Designing a nanobody against an FkbM family methyltransferase

The surface this nanobody covers, on an FkbM family methyltransferase from Alphaproteobacteria, is made mostly of loops and helices that mix hydrophobic patches with acidic side chains. Every structure and every effect on binding here is computed rather than measured.

Target sequence: MRRISGRIPAFEKARLSNRTYSQEGEDRVLARLFDTQETGFYVDVGAFHPFLYSNTQIFYETGWRGLNIDATPGSMTLFRRFRPHDTNVEIGIGASPATIKFFIFNVGALNTFDEALAKARAVEPFRIEKVVEVPVLPLSDVLARHLPAGTAIDFLTVDVEGRDLEVLRSNDWERFRPRYVLAELFGSKVEDGRDDELTVYLRELGYVPVAKTVNTWFFEDSAQAV

Starting nanobody: EVQLVESGGGLVQPGGSLRLSCAASGRASSITEMGWFRQAPGKGRELVASIYLAVGETYYPDSVEGRFTISRDNAKRMVYLQMNSLRAEDTAVYYCAAFGQESKGSVKPYWGQGTQVTVSS

This is the structural model for those sequences.
């Protein structure tokens, strides 16, 4: 057996490890699924931040491009700075064109679209300073406007805090078929997720689960699987 | 878990200056915003400054605007509050706060133990 040194320099440890930006390692699972593909295109609904909890940053770093969508006012400022080669769209995704309220606090980290949560958070020393309206469109409309013509979507990742199925239902699956779809399932056990309404919806569209992390399920279009 | 340790409090004369420091340790990489709050005797805790760590954008209430400056050193995991032109009404316990992003929709506040600032002749 070869002898391994008891000390490894910091730069060597970095070389021997894999960076992740995601919350649960989703980006590493995706990297494994695409290990023979040098570039590609992603769509990120609920993109949030270019680095923190990002399923896409590791791909951007290797030359992938994508469409980043988030409803939070000002969210695209960081994306324009750190994702200048992506398309970055500040819009909400929902079943139909609408507006929704966004609750702005004296501490920006507490800002939220959830009115009940906003009221619960609005206790001293925190307060709501203003409420603004944010536009919402179906995913199909946003893709029709912003997806470059002829672009295949390698993966769609959706994380909009309990509204993932609504987002998915707003897509036009005859026009826009990602090879992989990532979404959160709210359940404590793998067996419960197989019967979840979201899983059933995607299966009816020809998507089958191929992996999961703690809360994220990975679905592959069976028509594109080879 | 995030731990916050404040320092730099003390006794100062009106018109004087103090610089507070807050050291963050633990899982601080999920922290997106930090701030300073204060609590005067008999009053509630109130925000006096906050900063977004990624781009350095700051917020101040009117009561301290132009007198207090929040800053950060990401490499040292430090946040500072420079307090100038201090007044008796600035006397309070000052708390460092950090806001941890637990998920895209979930934020948890963390508090330091506080440091006393007394502005007195």
């Amino acid at each position: 057996m070869r002898r391994i040194s008891g000390r490894i320099p910091a730069f060597e440890k970095a070389r021997l490890s894999n960076r992740t930006y995601s919350q649960e390692g989703e980006d590493r699972v995706l990297a494994r699924l695409f290990d023979t593909q040098e570039t590609g295109f992603y769509v990120d609904v609920g993109a949030f931040h270019p680095f923190l909890y990002s399923n896409t940053q590791i791909f951007y770093e290797t030359g992938w491009r994508g469409l980043n969508i988030d409803a939070t006012p000002g969210s695209m400022t960081l994306f324009r700075r750190f994702r200048p080669h992506d398309t970055n769209v500040e819009i909400g995704i929902g079943a139909s064109p609408a507006t929704i309220k966004f609750f702005i606090f004296n501490v920006g980290a507490l800002n939220t679209f959830d009115e009940a949560l906003a009221k619960a958070r609005a206790v001293e020393p925190f307060r709501i300073e203003k409420v603004v309206e944010v536009p919402v469109l179906p995913l199909s409309d946003v893709l029709a406007r912003h997806l470059p013509a002829g672009t295949a979507i390698d993966f769609l990742t959706v994380d909009v805090e309990g509204r993932d199925l609504e987002v998915l239902r707003s897509n036009d699956w005859e026009r826009f078929r990602p090879r992989y779809v990532l979404a959160e399932l709210f359940g404590s056990k793998v067996e419960d997720g197989r019967d979840d309404e979201l899983t059933v919806y995607l299966r009816e569209l020809g998507y089958v689960p191929v992996a999961k992390t703690v809360n994220t399920w990975f679905f592959e279009d069976s028509a594109q699987a080879v | 878990e995030v731990q916050l340790v404040e320092s730099g409090g003390g006794l100062v004369q009106p018109g004087g200056s103090l610089r507070l420091s807050c050291a963050a340790s633990g899982r601080a990489s999920s922290i997106t915003e930090m701030g300073w709050f204060r609590q005067a005797p008999g009053k509630g805790r109130e925000l006096v400054a906050s900063i977004y760590l990624a781009v350095g954008e700051t917020y101040y209430p009117d009561s301290v605007e132009g007198r207090f400056t929040i800053s950060r050193d990401n490499a040292k995991r430090m946040v500072y509050l420079q307090m100038n032109s201090l007044r008796a009404e600035d006397t309070a316990v000052y708390y460092c706060a950090a806001f941890g992003q637990e998920s895209k929709g979930s934020v948890k506040p963390y508090w330091g133990q506080g440091t006393q600032v007394t502005v007195s002749s």

Residues are numbered sequentially along each chain, not by an antibody scheme, and every mutation is in the binder.

Problem: Is the variant with K to D at position 104 and G to L at position 105 predicted to bind worse than the start?

Solution: Yes, far worse. In CDR3, K104 hydrogen-bonds to the target's G46 backbone and lies against its F48 and D159, while G105 makes a backbone bond to target E161. The replacements lose these contacts and the binder shifts. Repulsion between D104 and target D159 is plausible, but either mutation could be responsible.

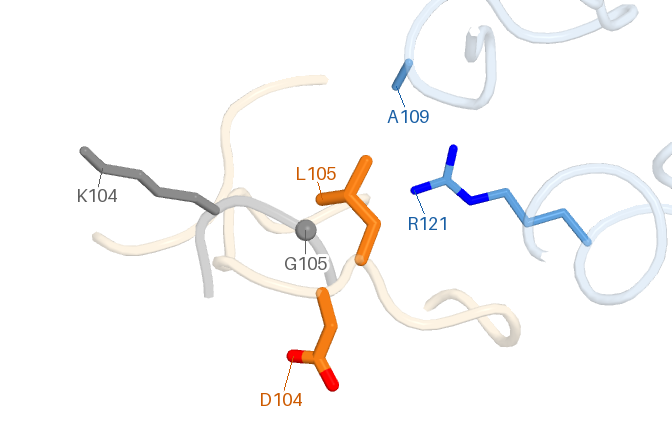
K to D at position 104 and G to L at position 105 near target A109 and R121, with the old binder laid onto the new pose (old side chains gray, new orange, target blue). Dashes in these pictures mark polar contacts in a single prediction; the text goes by what most predictions agree on, which may be fewer bonds.

Problem: What do Y to L at position 52 and F to L at position 99 do to the complex's predicted strength?

Solution: They weaken it. Position 52 in CDR2 loses target G108, and position 99 in CDR3 keeps target V107 and A109 but trades F126 for L110. Leucine may be too small to replace one or both rings.

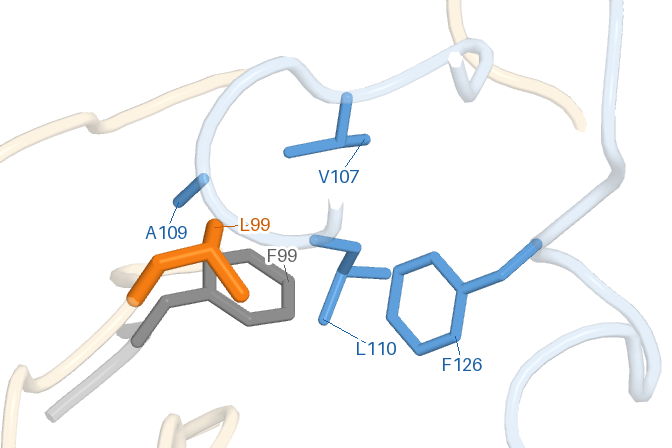
F to L at position 99, with target V107, A109, L110 and F126.

Problem: What is the predicted effect on binding of A to W at position 54 and E to L at position 102?

Solution: Positive, and both are carried forward. In CDR2, A54 reaches only target L78, whereas the broad tryptophan ring also covers H49 and L52. Position 102 keeps its backbone bond to target Q23 and adds one to Y53. Either gain could contribute.

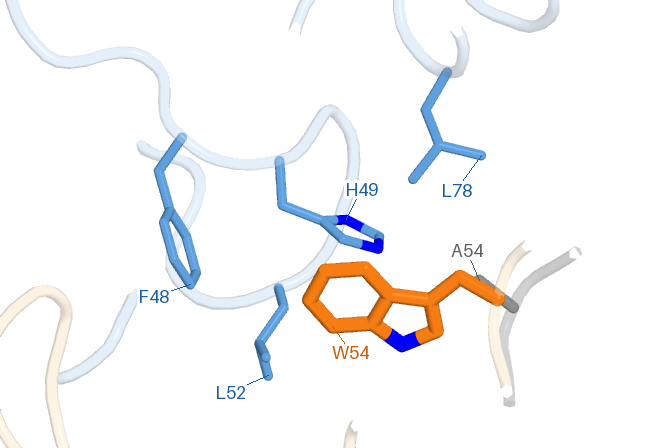
A to W at position 54, with target H49, L52 and L78.

Problem: Is the variant with F to Y at position 99 and S to L at position 103 predicted to bind worse than the best design so far?

Solution: Yes, far worse. Beforehand, F99 rests on target V107, A109 and F126, and S103 grazes target Q23 and Y53. The variant cannot be placed reliably on the target, so no new contacts explain the drop.

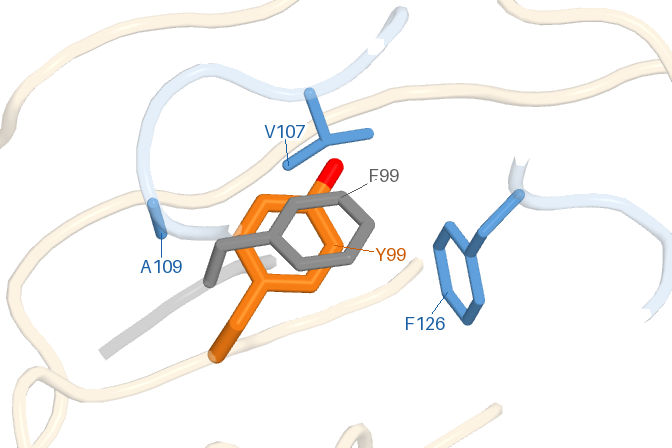
F to Y at position 99, with target V107, A109 and F126.

Problem: What do S to G at position 30 and Y to D at position 59 do to the modelled complex's strength?

Solution: Nothing notable, so neither is kept. Position 30 in CDR1 only skims the target around Y53 either way, and position 59 in CDR2 gives up just a faint contact with target E129.

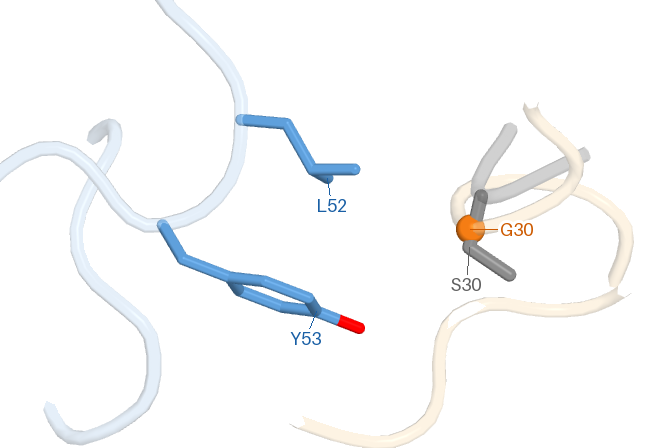
S to G at position 30, with target L52 and Y53.

Problem: What is the computed effect on binding of F to Y at position 99 and G to W at position 105?

Solution: Neutral, and neither is kept. Y99 retains the partners of F99. Where G105 now hardly meets the target, W105 lies along its D159, V160 and E161 and hydrogen-bonds to D159. Tyrosine can evidently fit at 99, casting suspicion on the earlier L103, although a gain from W105 could be masking its cost.

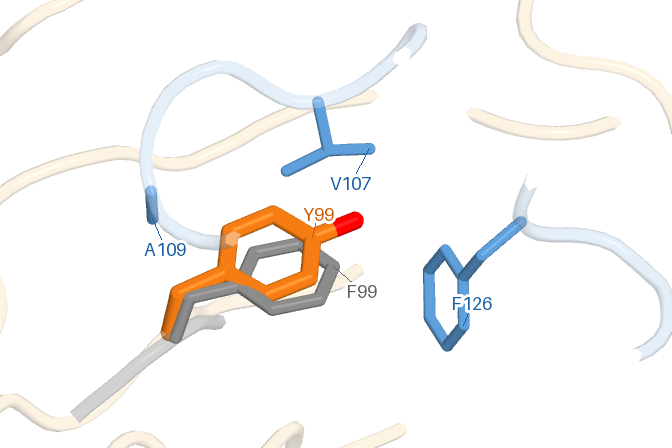
F to Y at position 99, beside target V107, A109 and F126.

Problem: Is the variant with T to V at position 32 expected to bind worse than the best design so far?

Solution: No, it is equivalent, and T32 stays. These similarly sized CDR1 side chains both just brush target L52 and A109, so the hydroxyl seems unimportant.

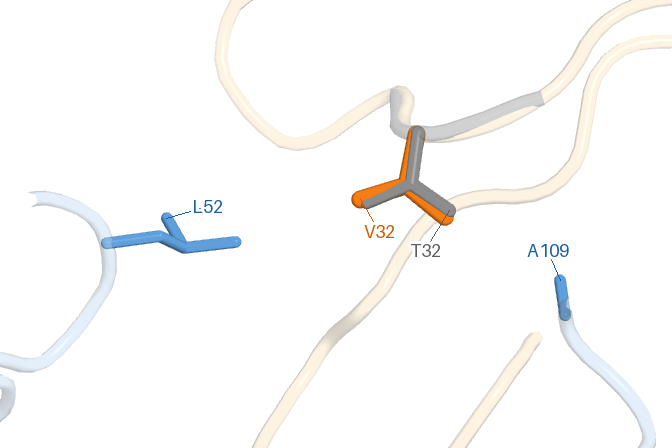
T to V at position 32, with target L52 and A109.

Problem: What do I to V at position 31 and G to H at position 105 do to the complex's predicted strength?

Solution: They strengthen it, and both are kept. H105 settles against target D159, V160 and E161, hydrogen-bonding to D159 and the E161 backbone. A polar ring plausibly suits this acidic loop. Position 31 has no lasting contact either way, so histidine is the likelier cause, though it is never tested alone.

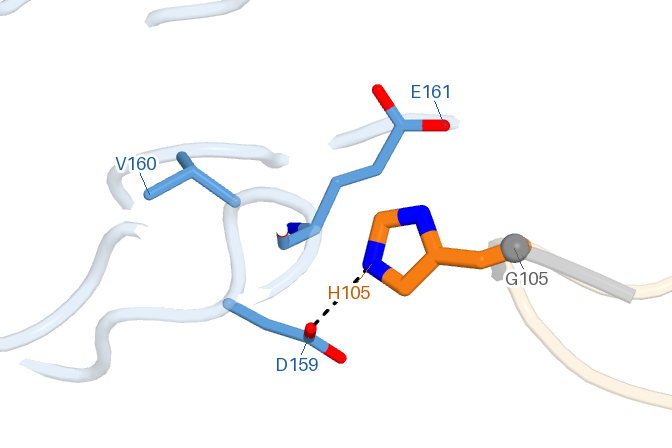
G to H at position 105, with target D159, V160 and E161.

Problem: How are T to I at position 32 and F to H at position 99 predicted to affect binding?

Solution: Negatively, by a wide margin. I32 now presses on target A109, and H99 adds target L110 to its partners. Elsewhere some contacts form, but binder R45 and L102 lose backbone bonds to target E124 and Q23. Polar histidine may suit this hydrophobic patch poorly, or isoleucine may crowd it.

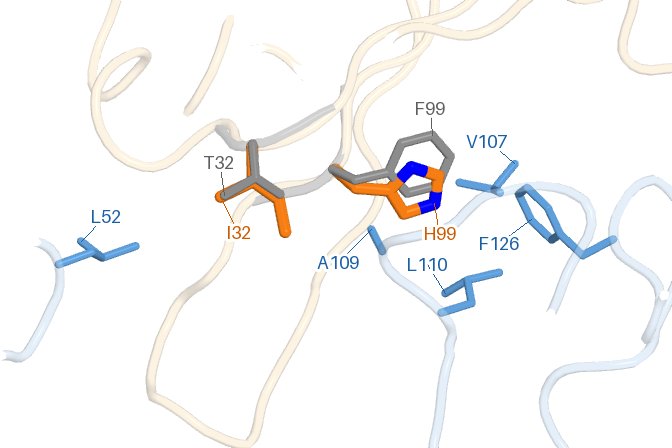
F to H at position 99 and T to I at position 32, with target V107, A109, L110 and F126.

Problem: Is the variant with Y to D at position 59 and S to N at position 106 predicted to bind worse than the best design so far?

Solution: No, it is equivalent and is set aside. Position 59 loses only glancing contacts with target N106 and E129, while position 106 in CDR3 still grazes target R121.

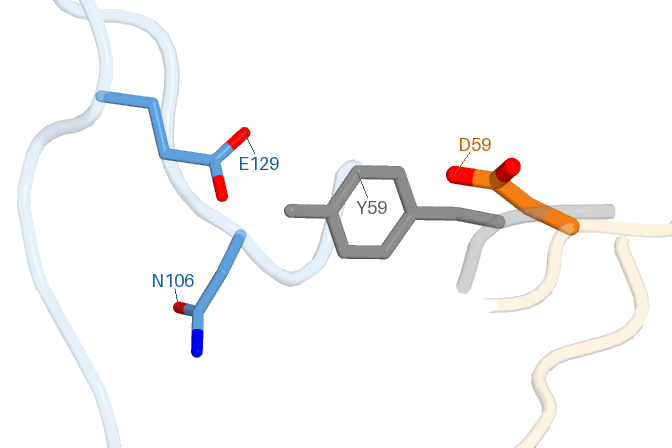
Y to D at position 59, with target N106 and E129.

Problem: What does Y to F at position 59 do to the complex's computed strength?

Solution: Nothing notable, so Y59 stays. Without its hydroxyl, the ring still skims target N106 and loses only a marginal contact with E129.

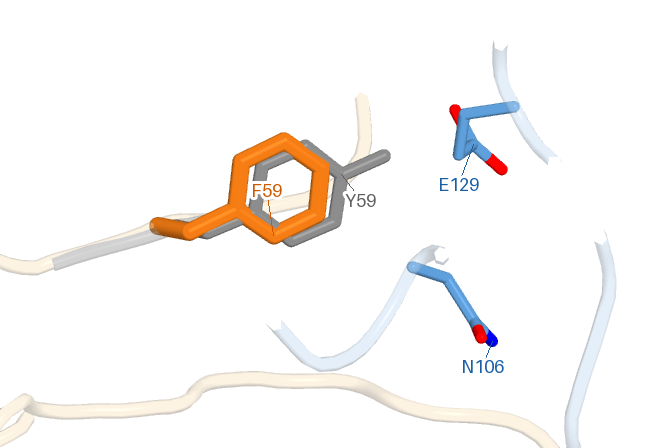
Y to F at position 59, with target N106 and E129.

Problem: What is the predicted effect on binding of V to E at position 55?

Solution: Positive, and it is carried forward. Both CDR2 side chains rest on target L78, and the binder's neighboring W54 regains an L78 contact that had lapsed. Glutamate may help seat that ring, but no new charge pairing explains the gain.

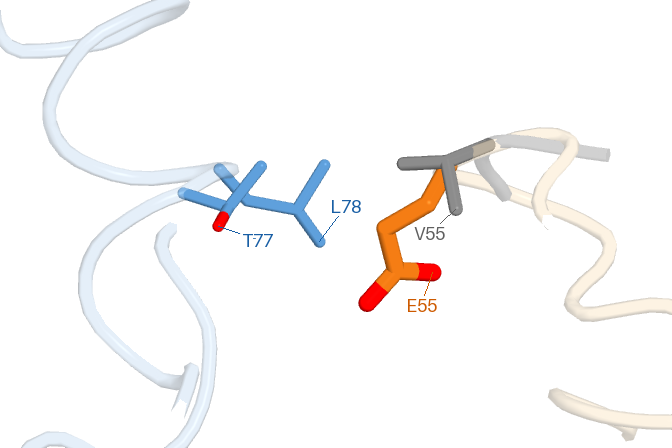
V to E at position 55, with target T77 and L78.

Problem: Is the variant with L to Q at position 102 expected to bind worse than the best design so far?

Solution: No, it is equivalent, and L102 stays. Its backbone hydrogen bond switches from target Y53 to Q23. Bonding through the main chain may leave the side chain fairly free to vary.

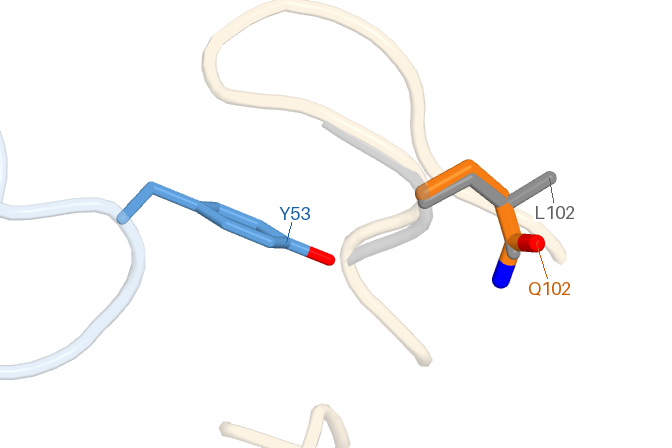
L to Q at position 102, with target Y53.

Problem: What do E to Y at position 33 and S to T at position 106 do to the modelled complex's strength?

Solution: They weaken it. In CDR1, E33 hydrogen-bonds to the backbone of target G108 and A109, a role well suited to a carboxylate. Y33 touches both without those bonds, and binder Y52 loses target G108. Position 106 gives up only a light touch on target R121, so position 33 is the likelier cause.

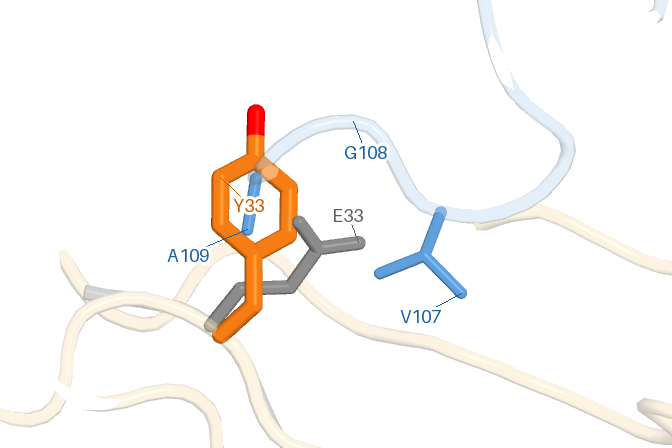
E to Y at position 33, with target V107, G108 and A109.

Problem: What is the computed effect on binding of K to Y at position 104?

Solution: Negative. Tyrosine still lies against target F48, Y53 and D159, but bonds to the backbone of Y53 instead of G46. Lysine's reach to G46, or its positive charge beside D159, probably supplies something that packing cannot.

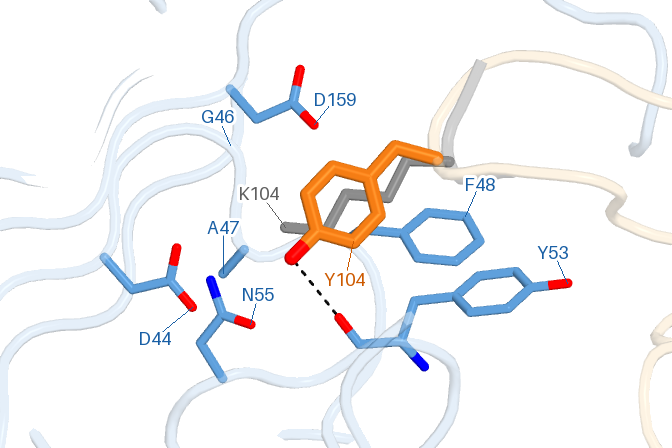
K to Y at position 104, with target G46, F48, Y53 and D159.

Problem: Is the variant with Y to E at position 59 and L to V at position 102 predicted to bind worse than the best design so far?

Solution: No, it is equivalent and is not adopted. Y59 by now hydrogen-bonds to target E129, and E59 loses that bond at no evident cost. V102 preserves the backbone bond to target Y53.

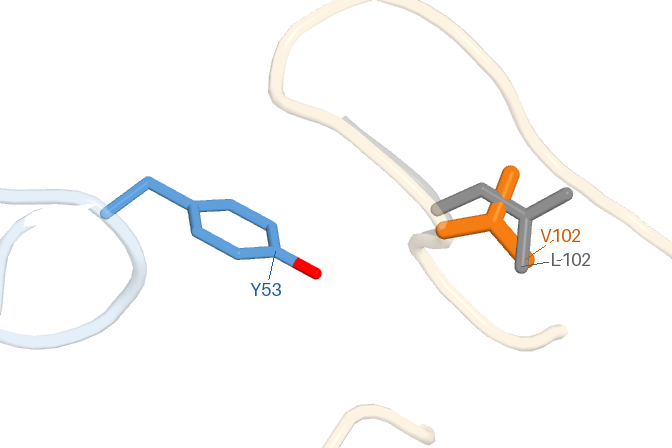
L to V at position 102, with target Y53.

The best design overall carries V31, W54, E55, L102 and H105, and is predicted to bind far better than the start, with a confidently modelled interface.

Final sequence: EVQLVESGGGLVQPGGSLRLSCAASGRASSVTEMGWFRQAPGKGRELVASIYLWEGETYYPDSVEGRFTISRDNAKRMVYLQMNSLRAEDTAVYYCAAFGQLSKHSVKPYWGQGTQVTVSS

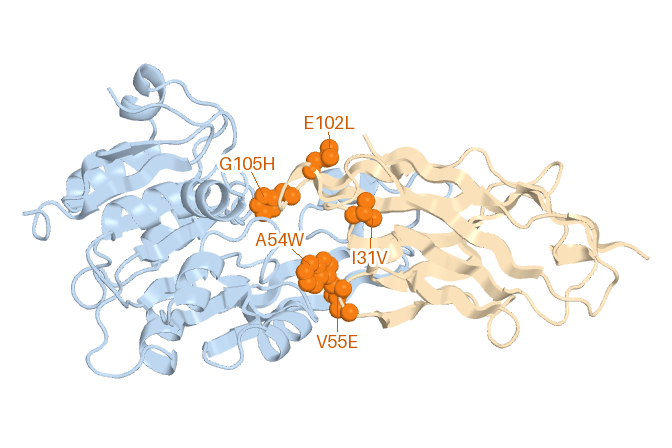
The whole final complex, target pale blue and binder pale orange, with side chains that differ from the start as orange spheres.

What, then, does this target want? In CDR3, the predictions favor lysine at 104 near target G46 and D159, a hydrogen-bonding histidine at 105 on the acidic loop, and phenylalanine at 99 on the hydrophobic patch. They favor glutamate at 33 for the target's backbone at G108 and A109, and tryptophan at 54 with glutamate at 55 around target L78. Of these preferences, only those at 55 and 104 are tested singly. The binder's Q101 and framework F37, R45 and W111 also carry the interface but are never varied.

Binder positions 59 and 102 appear tolerant. The predictions argue against replacing K104 and, less certainly because the mutations come in pairs, against tyrosine at 33, isoleucine at 32, histidine at 99, and leucine at 52, 99, 103 or 105.